The target was the UPF0125 protein YfjF from Salmonella typhimurium.

Target sequence: MPDKLVVEVAYALPEKQYLQRVTLEEGATVEEAIRASGLLELRTDIDLAKNKVGIYSRPVKLTDTVQDGDRVEIYRPLIADPKALRRQRAEKSAGR

Starting binder: GLSEEEKREYLALGEDPVFFQNIGLNFIFYLKQYGAPLKKMAKYVRKKGPKAARKKYEKYFKKMPKRYRKIIELNEEKLLKFLVEQVKKQ

Structure prediction before any mutation:
């Protein structure tokens, strides 16, 4: 029988933190862990083509394998304040 | 522990806005998971500074997983200041 891995999958927002635990077969990938976690169904804002991912704050690829006891982390994209960013650009364009 | 290359990598990640924001959110997530008094911690950071807060609330830092503790230790002041900002937004 293949060995089993237990990993956690986390998605932390300022207002809410998600943590799911999944059991996977040895050799499972980061992507497989995330899809098994159910977080993609809970949060439609997660897009694996765009969100970066990591393990204990170290960036990884979706194709990398996980180890027993890993915490896979889904990172929110950088959210700049759109109003502040547009204001900053307008000021620079005006010769500030 | 971490190799010198890994230490350099984690310090560089602390300077990257995308990763630092996520490191900070995960830091707060672990603190919440351990029942840390976030508002009291943030107040203490503002009044006494991050180094004093690190000492006063050391037990929560020691609860962090060993693999995560290294990136926290390399970025402690920034993360405690991040905590203050996040508490203000709530």
């Amino acid at each position: 029988m293949p060995d089993k891995l237990v990993v956690e999958v986390a998605y932390a927002l300022p207002e809410k933190q998600y943590l799911q635990r999944v059991t996977l077969e040895e050799g499972a990938t980061v992507e497989e862990a995330i899809r098994a976690s159910g977080l993609l169904e809970l949060r439609t804002d997660i897009d694996l083509a765009k969100n970066k991912v990591g393990i204990y704050s170290r960036p990884v690829k979706l194709t990398d394998t996980v180890q027993d006891g890993d915490r896979v982390e889904i990172y929110r994209p950088l959210i700049a304040d759109p109003k502040a960013l547009r204001r900053q650009r307008a000021e620079k364009s005006a010769g500030r | 522990g971490l190799s010198e290359e890994e230490k350099r990598e984690y310090l560089a990640l602390g300077e990257d806005p995308v990763f630092f924001q996520n490191i900070g959110l995960n830091f707060i997530f672990y603190l919440k998971q351990y029942g840390a008094p976030l508002k009291k911690m943030a107040k203490y950071v503002r009044k006494k500074g991050p180094k004093a807060a690190r000492k006063k609330y050391e037990k929560y830092f020691k609860k962090m997983p060993k693999r995560y503790r290294k990136i926290i230790e390399l970025n402690e002041e920034k993360l405690l200041k991040f905590l203050v900002e996040q508490v203000k937004k709530q």

All structures and effects on binding were computed from models of the complex, not measured.

## Round 1: K32->T

K32->T, in binder helix 2, was predicted to be harmful. The lysine had no steady target contact, yet the threonine variant could not be placed reliably. The contacts did not explain this result.

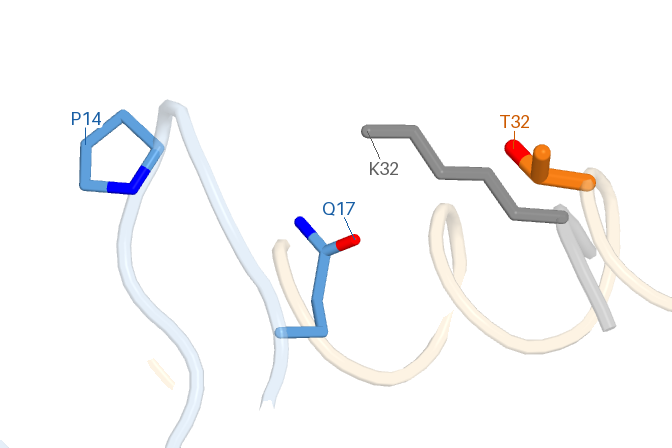
K32->T near target P14 and Q17, with the old side chain gray, the new one orange and target residues blue. Throughout, dashed lines are the polar contacts of just the one model drawn; only those that persist from model to model count as bonds in the text.

## Round 2: V18->E

The calculation favored V18->E, which entered the baseline. In helix 2, valine had touched only target L78. Glutamate lay against both P77 and L78, while binder N26 gained contact with target E73. The longer side chain probably covered this target loop better.

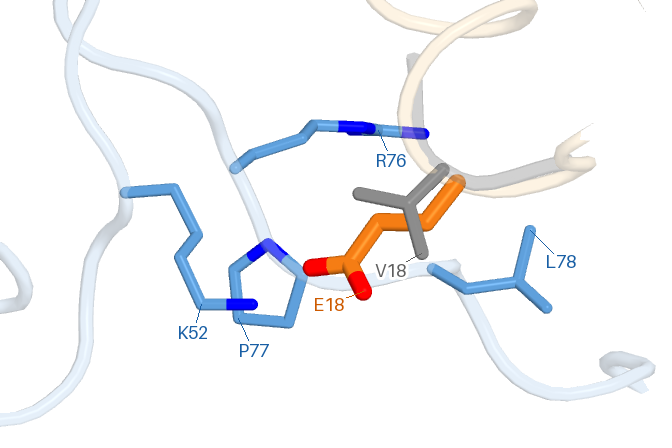
V18->E beside target K52, R76, P77 and L78.

## Round 3: I71->Q

I71->Q, in helix 5, was predicted to be neutral and was not kept. Glutamine preserved the contact with target S57 and added a hydrogen bond to its backbone. Binder I23 also reached S57, but binder Y68 left it and binder E18 left target P77, so gains and losses may have cancelled.

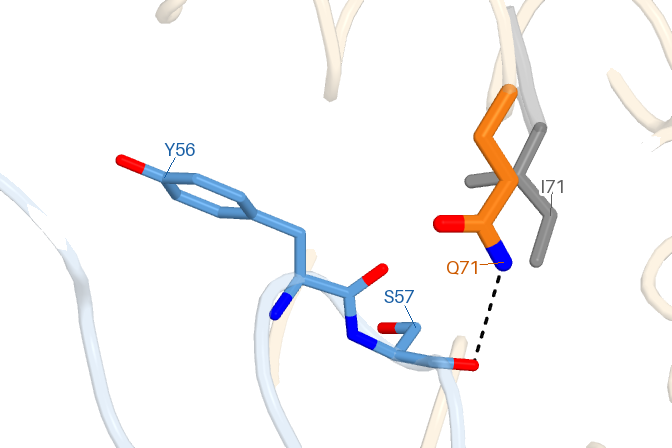
I71->Q beside target Y56 and S57.

## Round 4: K32->Y

K32->Y made the design far less likely to bind, by the model. In the current baseline, K32 rested against target Q17 and hydrogen-bonded to it. Tyrosine left the binding mode uncertain, perhaps because a rigid ring could not mimic the slender lysine.

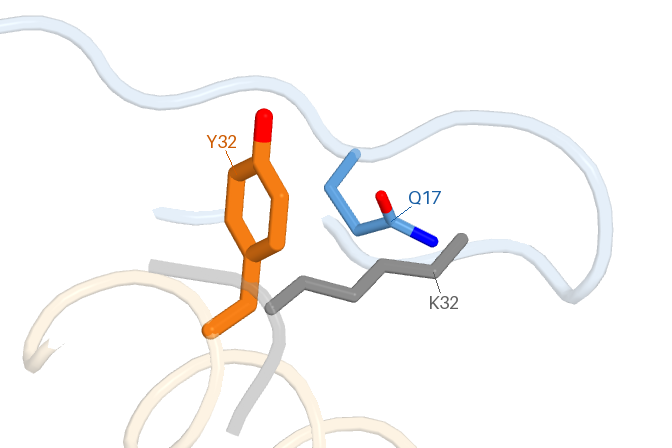
K32->Y beside target Q17.

## Round 5: F29->R

F29->R was predicted to be strongly deleterious. From helix 2, phenylalanine had covered A10, A12, Q17, Y18 and L19 on the target's strands. Arginine yielded no dependable complex, plausibly because this largely nonpolar patch could not compensate for burying a charge.

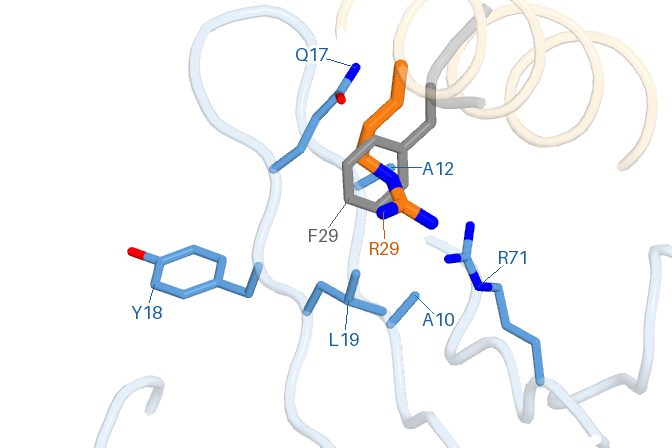
F29->R among target A10, A12, Q17, Y18 and L19.

## Round 6: Q33->L

Q33->L, also in helix 2, was expected to reduce affinity. Glutamine had hydrogen-bonded to target R71, whereas leucine only grazed target L19. Binder Y30 gained a hydrogen bond to target E73, but binder L25 lost target A12 and L13. The loss of a polar partner for R71 probably contributed.

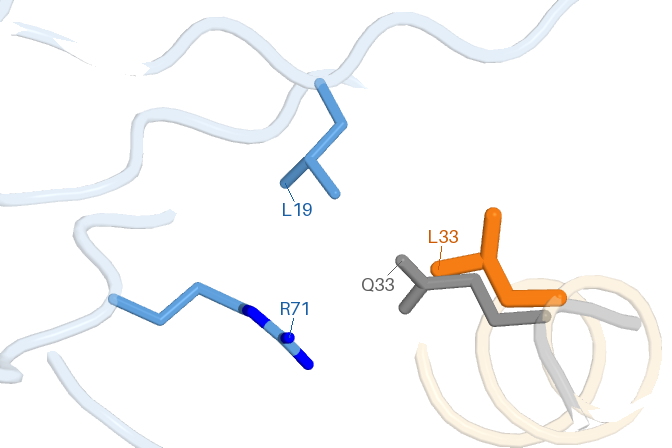
Q33->L near target L19 and R71.

## Round 7: F19->Y

F19->Y was predicted to be beneficial and was carried forward. The helix 2 ring stayed against target P59 and Y75 and now also touched target K52. Tyrosine may have suited this site by preserving aromatic packing while offering a hydroxyl to polar surroundings.

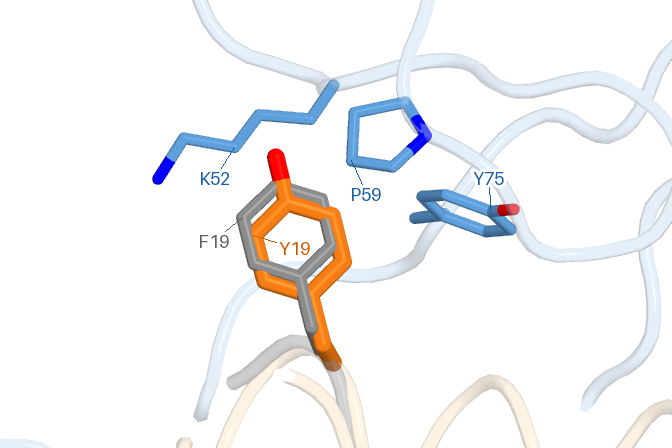
F19->Y among target K52, P59 and Y75.

## Round 8: E9->F

The calculation strongly disfavored E9->F in helix 1. A salt bridge to target R58 gave way to packing against target P59. Binder E18 also lost its salt bridge to target K52 and its contact with target P77, and binder Y19 parted from K52. One nonpolar contact apparently could not repay these losses.

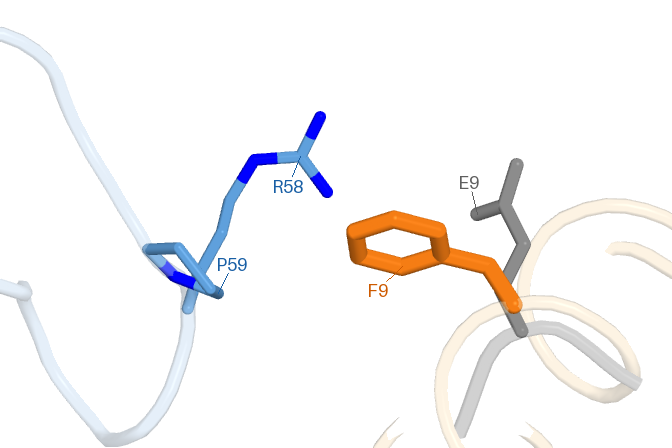
E9->F beside target R58 and P59.

## Round 9: Q21->R

Q21->R was expected to reduce affinity sharply. The helix 2 glutamine had leaned on target L78, and the arginine variant had no trustworthy placement. Added length, or a positive charge near target R76, might have been responsible.

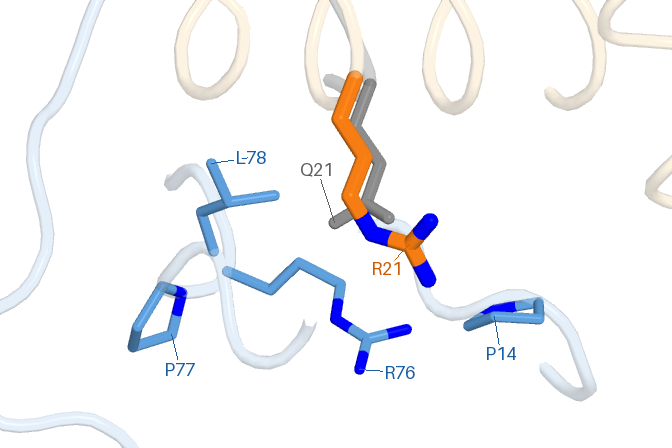
Q21->R near target P14, R76, P77 and L78.

## Round 10: Y10->F

With Y10->F, the design was more likely to bind, by the model, and became the baseline. Removing the hydroxyl cost this helix 1 residue its hydrogen bond to target R58, but the ring remained against that arginine. Binder E6 gained a salt bridge to R58, which may have outweighed the lost bond.

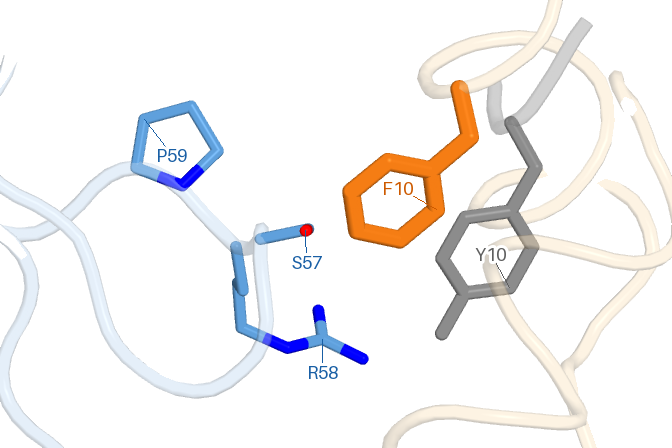
Y10->F beside target S57, R58 and P59.

## Round 11: K32->R

K32->R was predicted to be very harmful. Like lysine, arginine carried a positive charge, touched target Q17 and hydrogen-bonded to it, so the contacts offered no explanation. Together with the threonine and tyrosine results, this suggested a preference for lysine itself.

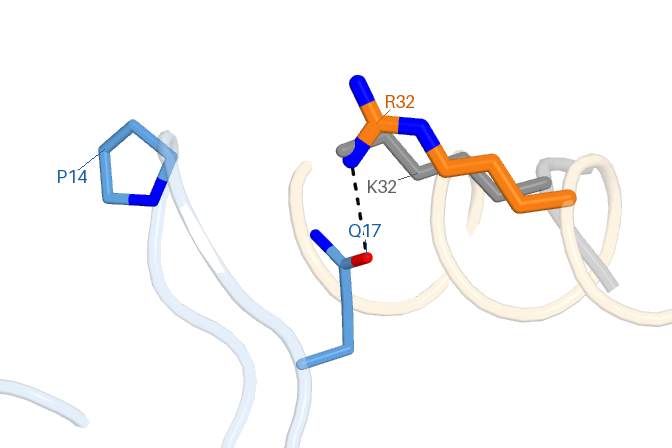
K32->R near target P14 and Q17.

## Round 12: E18->W

E18->W was heavily disfavored by the calculation. Glutamate had formed a salt bridge with target K52, touched target P77 and L78, and hydrogen-bonded to the L78 backbone. Tryptophan merely lay against target L78 and D81. Binder I71 gained target R58, but binder F10 and F29 lost target R58 and A10, respectively. Bulk seemed a poor substitute for glutamate's polar interactions.

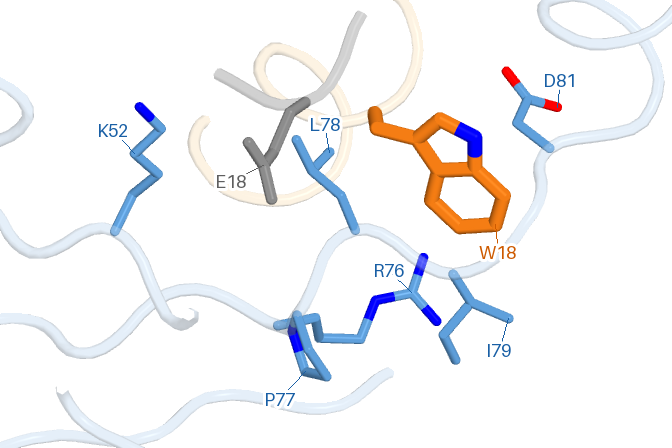
E18->W near target K52, P77, L78 and D81.

## Round 13: F29->R

Repeated on the newer baseline, F29->R was again expected to reduce affinity greatly. Phenylalanine still covered the strand patch around target A10, A12 and L19, and arginine again left the complex poorly defined. The intervening edits had apparently not made the ring dispensable.

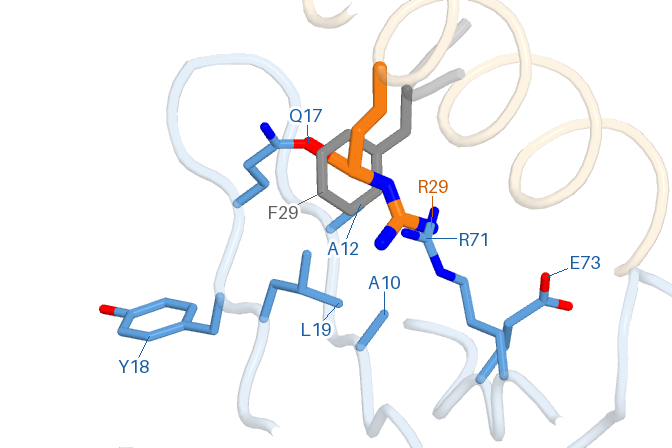
F29->R near target A10, A12, Q17, Y18, L19 and E73.

## Round 14: Y30->L

Y30->L, in helix 2, was predicted to be helpful and joined the baseline. Leucine rested against target R71 as tyrosine had, while binder L25 lost contact with target R76. These contacts did not explain the gain, though they suggested that an aromatic ring was unnecessary here.

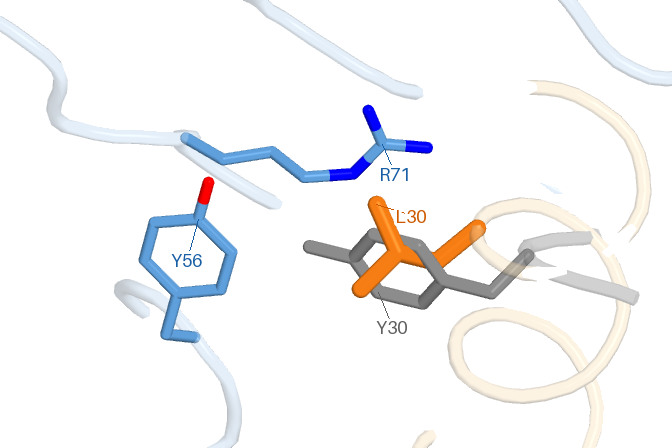
Y30->L beside target Y56 and R71.

## Round 15: Y68->R

By the model, Y68->R left the design much less likely to bind. The helix 5 tyrosine had lain against target Y56 and S57, whereas arginine touched target I55 and Y56 and formed a salt bridge with target D70. Helix 2 gained contacts with target Y75 and Y56, but binder E18 lost target P77, and binder L25 lost target A12 and L13. The new charge pair may have come at the cost of a shifted interface.

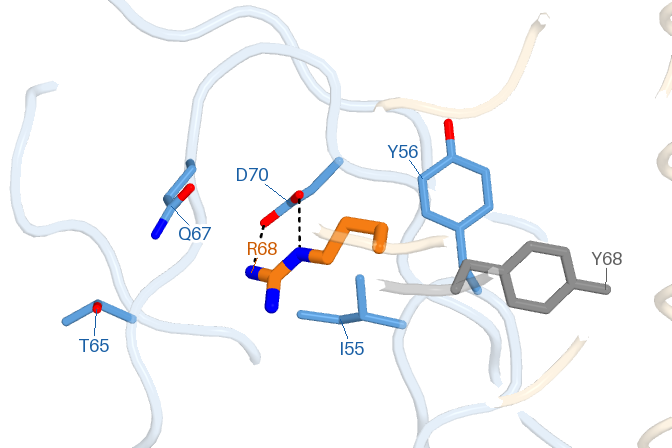
Y68->R near target I55, Y56 and D70, with the old binder laid onto the new pose.

## Round 16: Q33->E

Q33->E was predicted to be highly deleterious. Glutamine had hydrogen-bonded to both E8 and R71 of the target, while glutamate paired only with R71, through a salt bridge. Despite gains elsewhere, binder N26 lost target E73, and binder F29 lost target A10 and Y18. An amide both donates and accepts hydrogen bonds, which may explain why neither glutamate nor leucine could replace it.

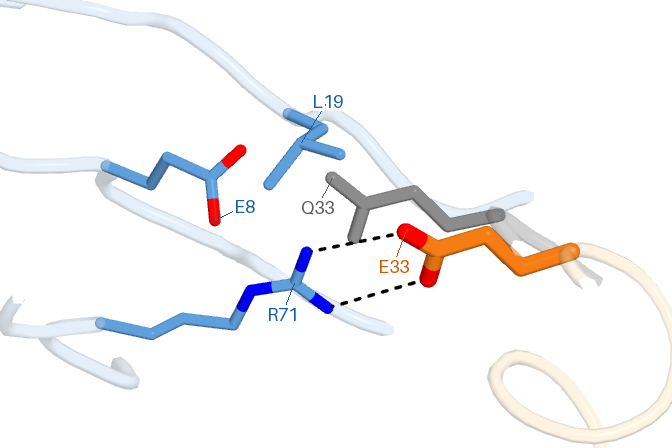
Q33->E near target E8, L19 and R71.

## Round 17: F29->R

The calculation once more strongly disfavored F29->R, now next to binder L30. Without the ring over target A10, A12 and Q17 through L19, no convincing arrangement emerged, again suggesting that the patch needed a nonpolar cover.

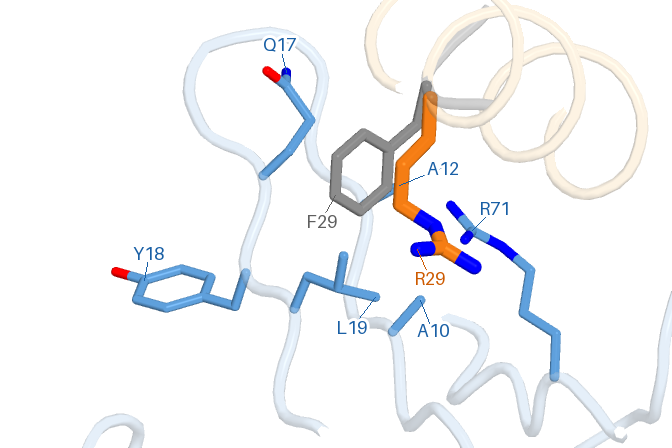
F29->R near target A10, A12, Q17, Y18 and L19, with the variant laid onto the earlier design's pose.

## Round 18: N22->D

A large reduction in affinity was expected from N22->D in helix 2. Aspartate kept asparagine's contact with target Y75 and its hydrogen bond to the target R76 backbone, and added a salt bridge to R76. However, binder E18 lost its packing against target P77 and L78, so the new charge may have disturbed the fit along this loop.

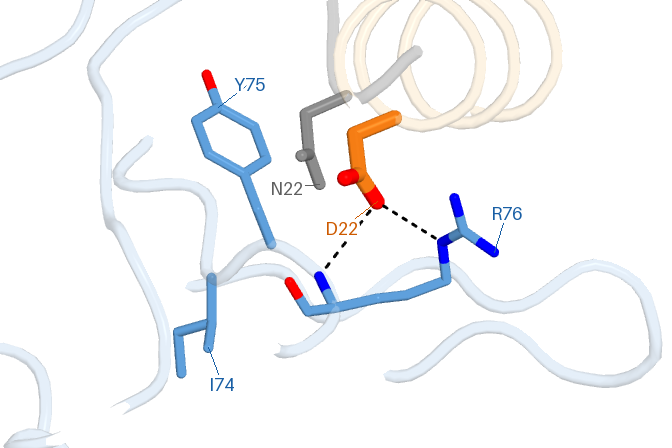
N22->D beside target I74, Y75 and R76.

## The resulting design

The best design was the round 14 baseline, carrying Y10->F + V18->E + F19->Y + Y30->L. By the model, it was far more likely to bind than the start, and its interface was predicted with confidence.

Final binder: GLSEEEKREFLALGEDPEYFQNIGLNFIFLLKQYGAPLKKMAKYVRKKGPKAARKKYEKYFKKMPKRYRKIIELNEEKLLKFLVEQVKKQ

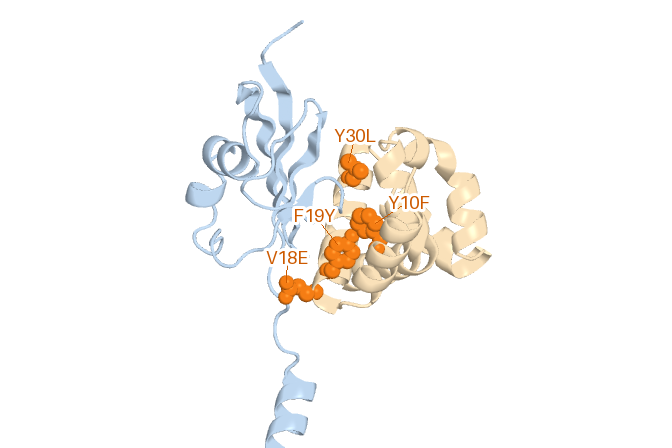
The final complex, with the target pale blue, the binder pale orange and side chains differing from the start as orange spheres.

The predictions favored an interface carried mainly by binder helix 2. Against the target's strands, they favored nonpolar L25, F29 and L30, with lysine at 32 for target Q17 and a neutral amide at 33 for target E8 and R71. Against its loops, they preferred glutamate at 18, tyrosine at 19 and neutral amides at 21 and 22. On the flanking helices, they favored aromatic rings: F10 against target R58 and P59, and Y68 against target Y56 and S57. Glutamate was preferred to phenylalanine at 9, although its salt bridge was absent from the final model.

The predictions argued against arginine at binder positions 21, 29, 32 and 68, acids at 22 and 33, tryptophan at 18, threonine or tyrosine at 32, and leucine at 33. At 22, 33 and 68, they favored preserving the surrounding packing over adding a salt bridge.